User: How does this antibody Fv sit on its target, a bacterial MbtH-like domain-containing protein?

Starting design: VH: QVQLQESGPGLVKPSETLSLTCTVSGFSVLYHFWHWVRQAPGKGLEWLGVINRLVLRHYNTPFTSRLTISVDTSKNQFSLKLSSVTAADTAVYYCARDVNSALDHWGQGTLVTVSS VL: EIVLTQSPDFQSVTPKEKVTITCRASQSVSSLLHWYQQKPDQSPKLLIKHASTLQSGIPSRFSGSGSGTDFTLTINSLEAEDAATYYCQQSWGYLFTFGQGTKLEIK

Target: MGQDEQEDMTVYKVVVNHEEQYSIWPSYRENPLGWQDAGKTGLKEECLSYIKEVWTDMRPLSLRKWMAEQAEQADKTAAPC

Here is the predicted structure of the unmutated complex.
């Protein structure tokens, strides 16, 4: 019987950076520089499910702001019809 | 049954970029954390950095300006690029899997020599 | 940076004897300290995780103890195949660090 996947009983927390990108991190370790607690703790799949629920636009925040600015500029130059 | 195998050129010229790939079999790179560690000849182990399938990446302080670690989930691989190499970067490079913060599986290692 | 200092740097030992290797951390790492064995021309192999938990497949003559800053790896009855270099590694910090290594030779 292979041991291809072992159940991971690590307690993780969800962390978030300033670009509103998400990851998981072991709850008992020092947070990585640039990452803050995002308010969810649990087993791996619980944390990944939370990330799926809250991180719906995976583009970095700075890119999202740039793209919104470009769309707003394009809308202002379009002739009303 | 998890296996990790490093691949890439064994000889790199000074000032060029060292590039290695770790191929993972028997397990998905989508799970857990993945590390690079190196060992200069006759010296101890030196941790280089970590990546996960999301965007989390951390590099050891001396390497933050030169090191990039990336993951290709479609090929089940993760990779290392180290720019501007010198003779001090000559080492055996290992990839390793992190489960619950312990490095439980290691590749066989690949020697990279930096020489003119 | 969390510095791990091992003692001794090397030791020549007789088979069947008890061997003790220590690892001291520059700050508390809780129980997040792991031990690896590296034989000549081989990759490191995980022996002990989380200070005292024996990795699957590792002989029971290996044991680990400690927490905080002081940790010990013990080989209760040394065998010839245990000639290797041993490393401790901490994972409390987001930057992993290794001790400098302890080389064991057989007399």
């Amino acid at each position: 019987m292979g041991q291809d996947e072992q159940e991971d009983m690590t307690v993780y927390k969800v962390v978030v950076n300033h670009e509103e990108q998400y990851s998981i991190w072991p709850s008992y370790r020092e947070n990585p520089l640039g990452w803050q607690d995002a308010g969810k703790t649990g087993l791996k799949e619980e944390c990944l499910s939370y990330i799926k629920e809250v991180w719906t636009d995976m583009r970095p925040l700075s890119l999202r702001k740039w793209m919104a600015e470009q769309a707003e500029q394009a809308d202002k130059t379009a002739a009303p019809c | 049954q998890v296996q990790l195998q490093e691949s890439g050129p064994g000889l790199v010229k000074p000032s060029e970029t060292l590039s290695l790939t770790c191929t993972v079999s028997g397990f998905s790179v989508l799970y857990h954390f993945w590390h690079w560690v190196r060992q200069a000849p006759g010296k101890g182990l030196e941790w280089l950095g970590v990546i996960n399938r999301l965007v989390l990446r951390h590099y050891n302080t001396p390497f933050t300006s030169r090191l990039t670690i990336s993951v290709d989930t479609s090929k089940n691989q993760f990779s290392l690029k180290l720019s501007s190499v010198t003779a001090a970067d000559t080492a055996v490079y290992y990839c390793a899997r992190d489960v619950n913060s312990a490095l439980d599986h290691w590749g066989q290692g690949t020697l990279v020599t930096v020489s003119s | 940076e969390i510095v791990l200092t091992q003692s001794p740097d090397f030791q020549s030992v007789t088979p069947k004897e008890k061997v003790t290797i220590t690892c001291r951390a520059s700050q508390s790492v809780s129980s997040l300290l792991h031990w690896y064995q590296q034989k000549p021309d081989q990759s490191p192999k995980l022996l002990i995780k989380h200070a005292s938990t024996l990795q699957s497949g590792i002989p029971s003559r290996f044991s680990g103890s400690g927490s905080g800053t002081d940790f010990t790896l013990t080989i209760n009855s040394l065998e010839a195949e245990d000639a290797a270099t041993y490393y401790c590694q901490q994972s409390w910090g987001y930057l992993f660090t290794f001790g400098q290594g302890t080389k064991l030779e057989i007399k």

Expert: The heavy chain (HC) covers the target's strand around S23 and W25, while the light chain (LC) follows the loop from Y28 to L33. All structures and outcomes here are predictions of the interface and its quality, unsupported by experiment. Binder residues carry HC or LC, target residues have no chain prefix, and numbering is sequential along each chain.

User: What does HC N52S + LC Y94V do?

Expert: HC N52 hydrogen-bonds to S23, and LC Y94 lies against W25 and E30 through L33. The variant is predicted to be harmful. HC S52 keeps the bond, but the binder shifts and LC V94 reaches only R29 and E30. Losing the broad ring may matter, though neither mutation is isolated.

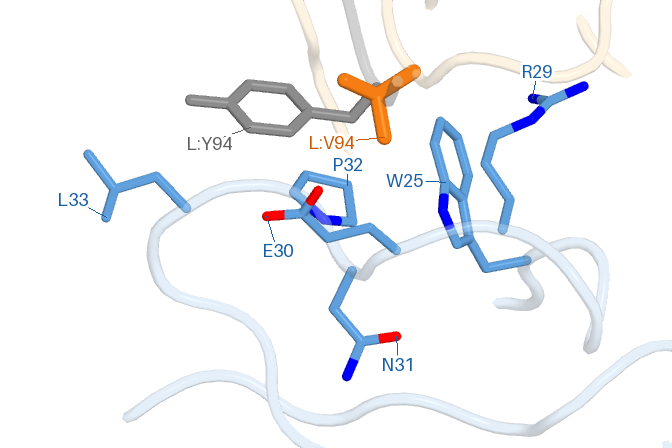
LC Y94V, old side chain gray and new orange, with target W25 and R29 through L33 in blue. Dashes in these pictures mark polar contacts in a single prediction; the text counts only contacts that most of the models share.

User: And LC W92K?

Expert: The tryptophan rests against E30, and their backbones share a hydrogen bond. The modelled interface deteriorates. Lysine keeps only the bond, and LC Y94 loses W25, N31 and P32, suggesting that the ring helps seat this binder loop.

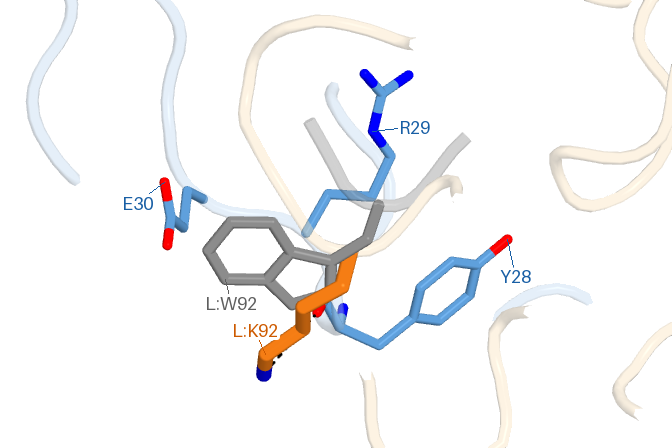
LC W92K beside target Y28, R29 and E30.

User: What about HC F33L + LC Y94R?

Expert: HC F33 touches W25 and P26, while LC Y94 spans W25 and the neighbouring loop. This is predicted to be very harmful. No reliable placement emerges, so lost aromatic packing is only a plausible cause.

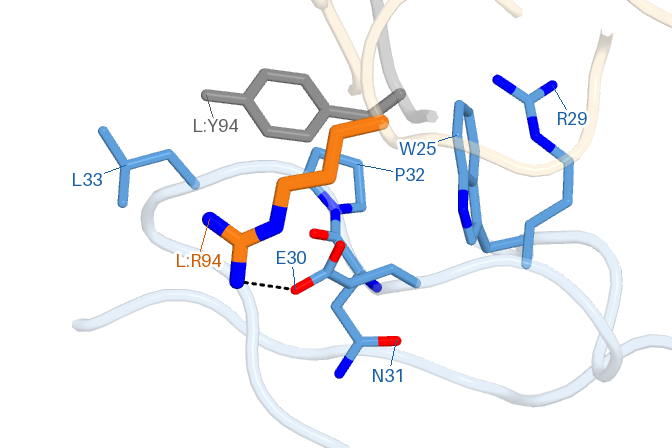
LC Y94R with target W25, E30 and P32.

User: How does HC L54I + LC Y94K fare?

Expert: HC L54 contacts S23, and LC Y94 lines the loop around P32. The modelled interface deteriorates sharply, leaving the pose uncertain. A flexible, charged chain may replace tyrosine poorly, but the HC mutation could contribute.

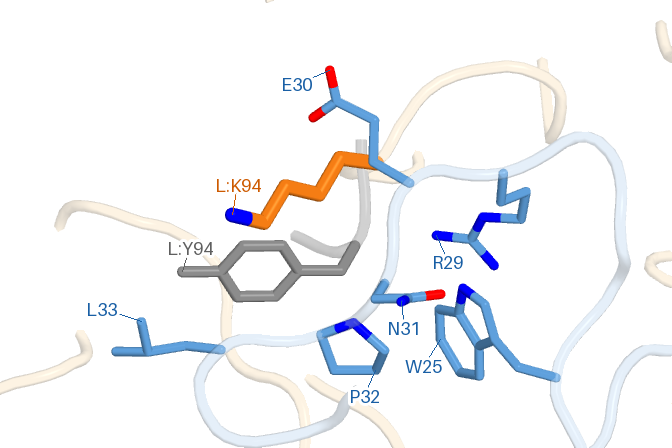
LC Y94K near target W25, E30 and P32.

User: And HC L56V + LC W92Y?

Expert: HC L56 lies against S23 and W25, and LC W92 against E30. The pair is predicted to be harmful. The new contacts cannot be trusted, although both smaller side chains might leave gaps.

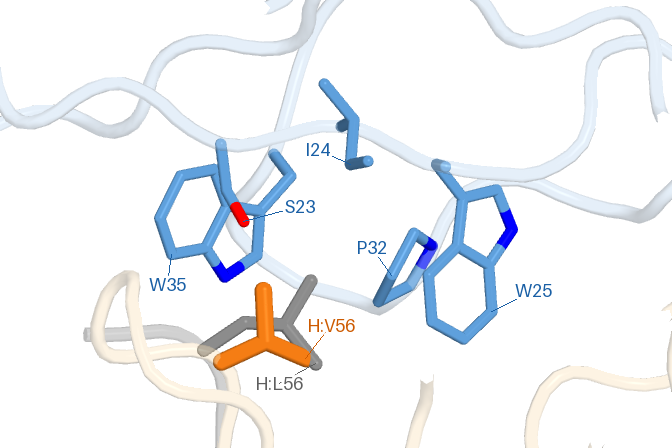
HC L56V with target S23, W25 and W35.

User: What happens with HC R53I + HC N100W?

Expert: HC R53 grazes L48, and HC N100 hydrogen-bonds to T10 and Y28. The modelled interface deteriorates greatly, with no dependable pose. Tryptophan may crowd a site suited to a small polar group, though the two effects cannot be separated.

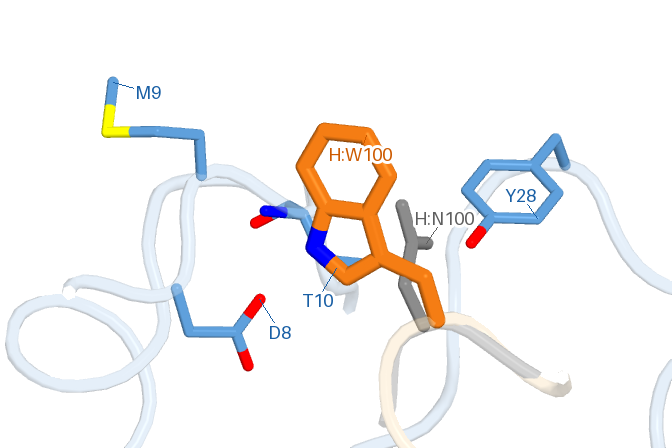
HC N100W, overlaid on the parent's pose, near target T10 and Y28.

User: What about LC L32Y?

Expert: This CDR-L1 leucine leans on Y28. The mutation is predicted to be helpful and enters the parent sequence. Tyrosine still meets Y28, plausibly gaining from contact between aromatic rings. Elsewhere, HC F33 picks up Y12 while releasing P26, and HC V50 reaches W25.

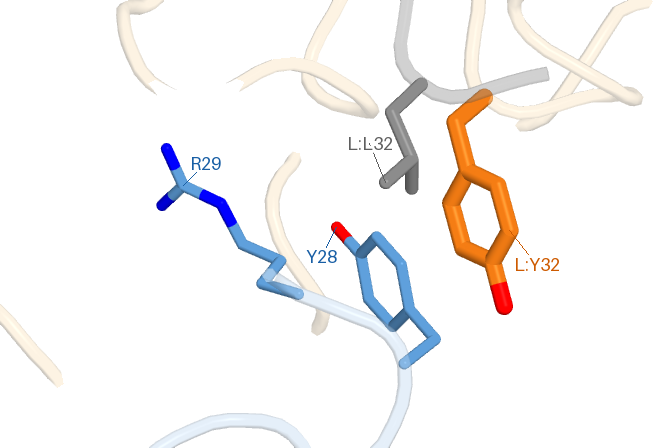
LC L32Y beside target Y28 and R29.

User: On that parent, what does HC L56I do?

Expert: The leucine now touches S23, W25, P32 and W35. The change is predicted to be very harmful. Isoleucine keeps those partners, and only the contact between HC H32 and D8 disappears, which hardly explains so large an effect. Branching nearer the backbone may fit poorly.

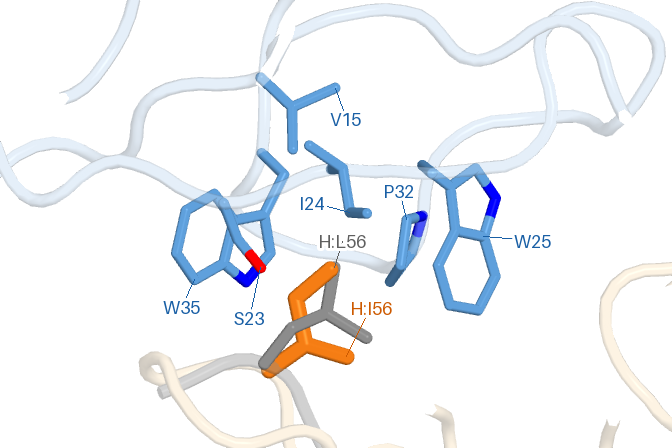
HC L56I among target S23, W25, P32 and W35.

User: And HC H32W + LC Y94I?

Expert: HC H32 touches D8 and hydrogen-bonds to K44. LC Y94 covers E30 and P32, with hydrogen bonds to R29 and the L33 backbone. The modelled interface deteriorates severely. The geometry is unresolved, but either replacement could sacrifice a polar contact.

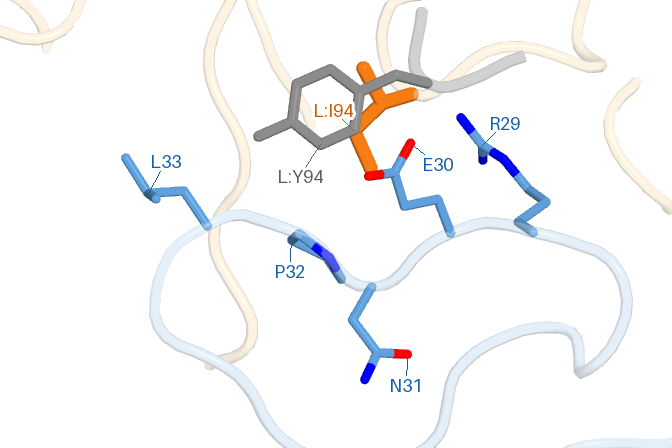
LC Y94I along target R29 through L33.

User: How about HC V50F + HC N52L?

Expert: HC V50 meets W25, while HC N52 hydrogen-bonds to S23 and the I24 backbone. The variant is predicted to be strongly harmful and has no trustworthy pose. Phenylalanine might crowd W25, or leucine might surrender the bonds without compensating packing.

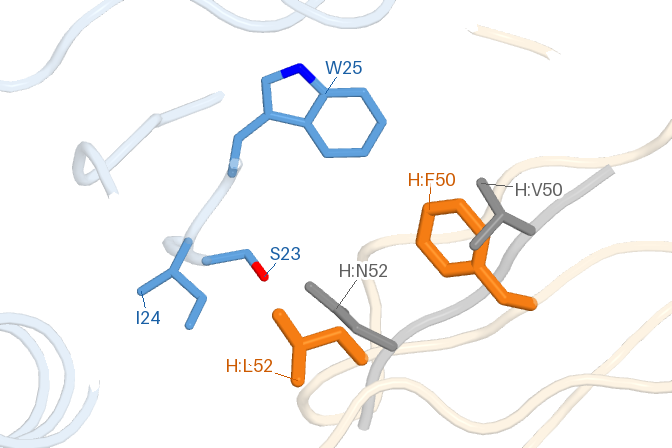
HC V50F + HC N52L with target S23, I24 and W25.

User: What does HC D98E + HC V99F do?

Expert: Neither CDR-H3 residue has a consistent target contact. The modelled interface improves, and both mutations join the parent sequence. HC E98 forms a salt bridge with R29, probably thanks to glutamate's longer reach, and HC F99 settles against D4 and D8. HC Y31 and HC R53 also engage the helix at K44 and L48. Either mutation could supply the gain.

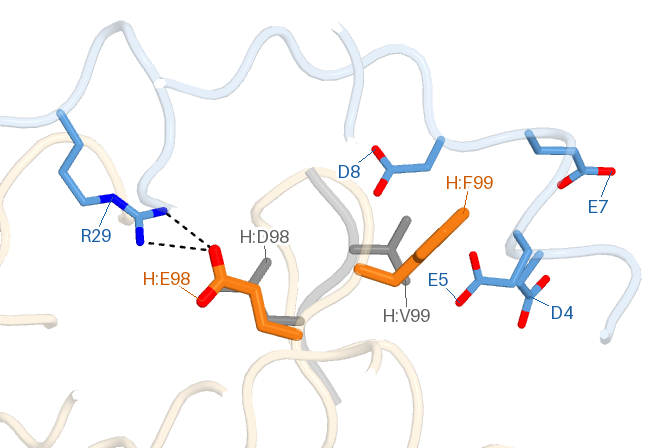
HC D98E + HC V99F with target D4, D8 and R29.

User: And HC N52F + LC G93S?

Expert: HC N52 still bonds to S23 and I24, while LC G93 only brushes R29. The pair is predicted to be helpful and is carried into the parent sequence. HC F52 trades those bonds for packing against I24 and L48, and LC S93 stays marginal. A ring bridging hydrophobic residues of strand and helix is an appealing explanation, though the serine's share is unknown.

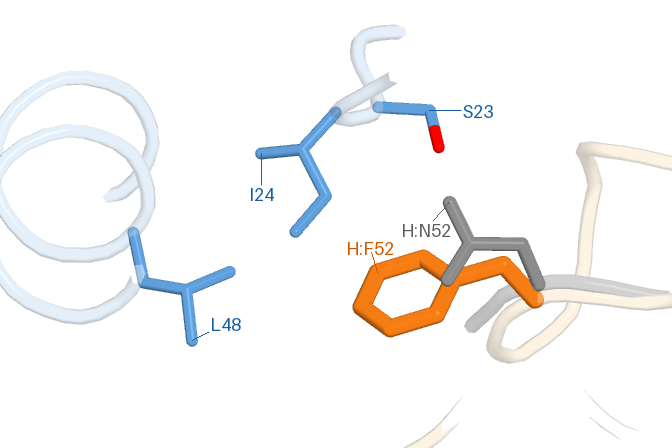
HC N52F near target S23, I24 and L48.

User: What about HC F33S + HC E98D?

Expert: HC F33 sits against Y12, I24 and W25, and HC E98 pairs with R29. The modelled interface deteriorates drastically, and no credible arrangement remains. Serine probably leaves the hydrophobic patch uncovered, while aspartate may fall short of R29.

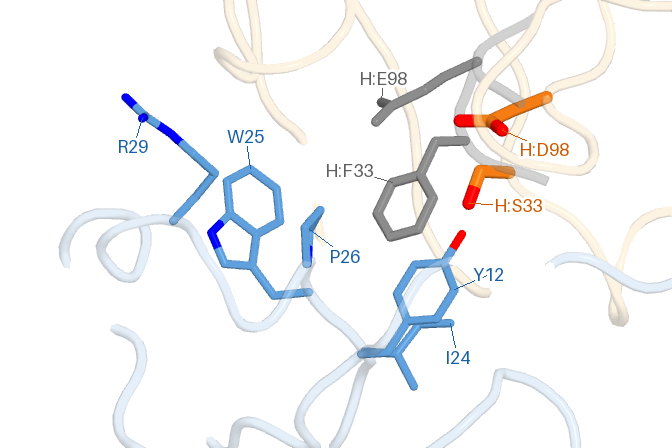
HC F33S + HC E98D with target Y12, I24, W25 and R29.

User: How does HC Y31R fare?

Expert: The tyrosine lies along K44, E45 and L48, hydrogen-bonding to E45 and, through its backbone, to K44. The mutation is predicted to be harmless but brings no clear gain, so the parent sequence stands. Arginine keeps the backbone bond and forms a salt bridge with E45, perhaps offsetting the lost packing.

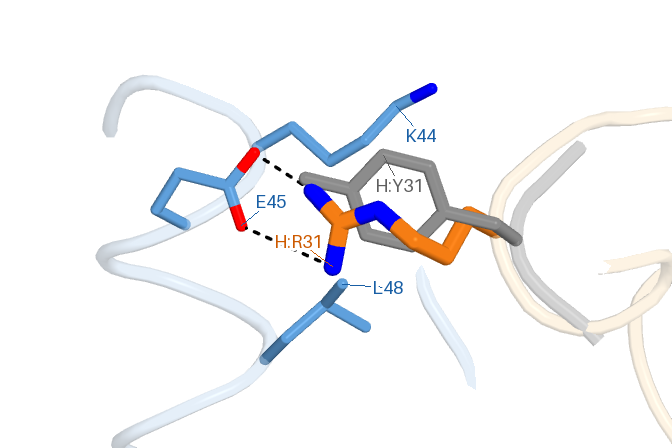
HC Y31R beside target K44, E45 and L48.

User: And HC F99K + LC S93D?

Expert: HC F99 now rests on E5, E7 and D8, and LC S93 skims R29. The modelled interface holds about level, and the parent sequence is retained. HC K99 forms a salt bridge with E5, bonds to the Q6 backbone and still touches D8, while LC D93 puts negative charge near E30. Attraction and repulsion may cancel, or both may matter little.

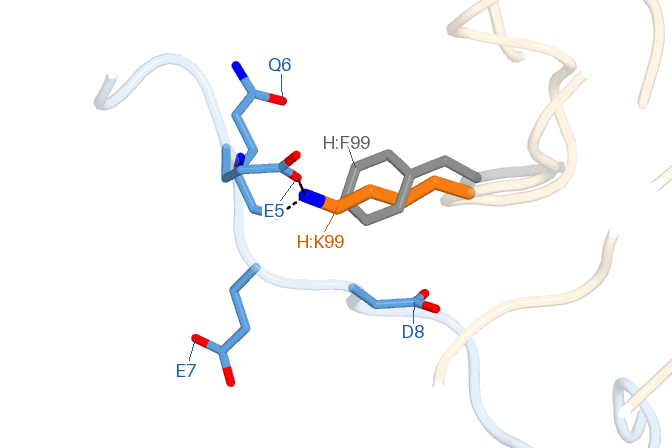
HC F99K with target E5, Q6, E7 and D8.

User: Which design is best overall?

Expert: The one carrying HC N52F + HC D98E + HC V99F + LC L32Y + LC G93S. Its interface is predicted with confidence and ranks far above the starting one.

Final design: VH: QVQLQESGPGLVKPSETLSLTCTVSGFSVLYHFWHWVRQAPGKGLEWLGVIFRLVLRHYNTPFTSRLTISVDTSKNQFSLKLSSVTAADTAVYYCAREFNSALDHWGQGTLVTVSS VL: EIVLTQSPDFQSVTPKEKVTITCRASQSVSSYLHWYQQKPDQSPKLLIKHASTLQSGIPSRFSGSGSGTDFTLTINSLEAEDAATYYCQQSWSYLFTFGQGTKLEIK

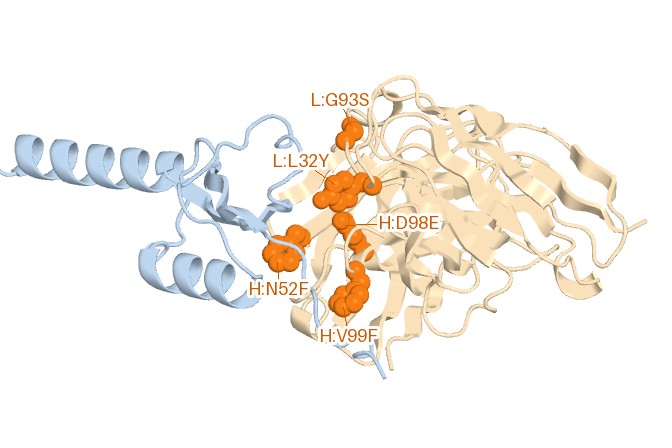
The final complex, target pale blue and binder pale orange, with side chains that differ from the start as orange spheres.

User: What does this target want from a binder?

Expert: The predictions favor aromatic rings at HC 33 and HC 52 over the patch formed by Y12, I24, W25 and L48, with leucine at HC 56 against W25 and W35. Along the adjoining loop, they favor LC Y32 and LC W92 on Y28, LC Y94 across R29, E30 and P32, and HC E98 reaching R29. Near the target's acidic residues, HC 31 and HC 99 appear to accept either a ring or a positive charge.

They disfavor beta-branched residues at HC 56 and lysine at LC 92. With less certainty, because those mutations come in pairs, they also argue against removing the rings at HC 33 and LC 94, shortening HC E98, or placing large aromatics at HC 32, HC 50 and HC 100.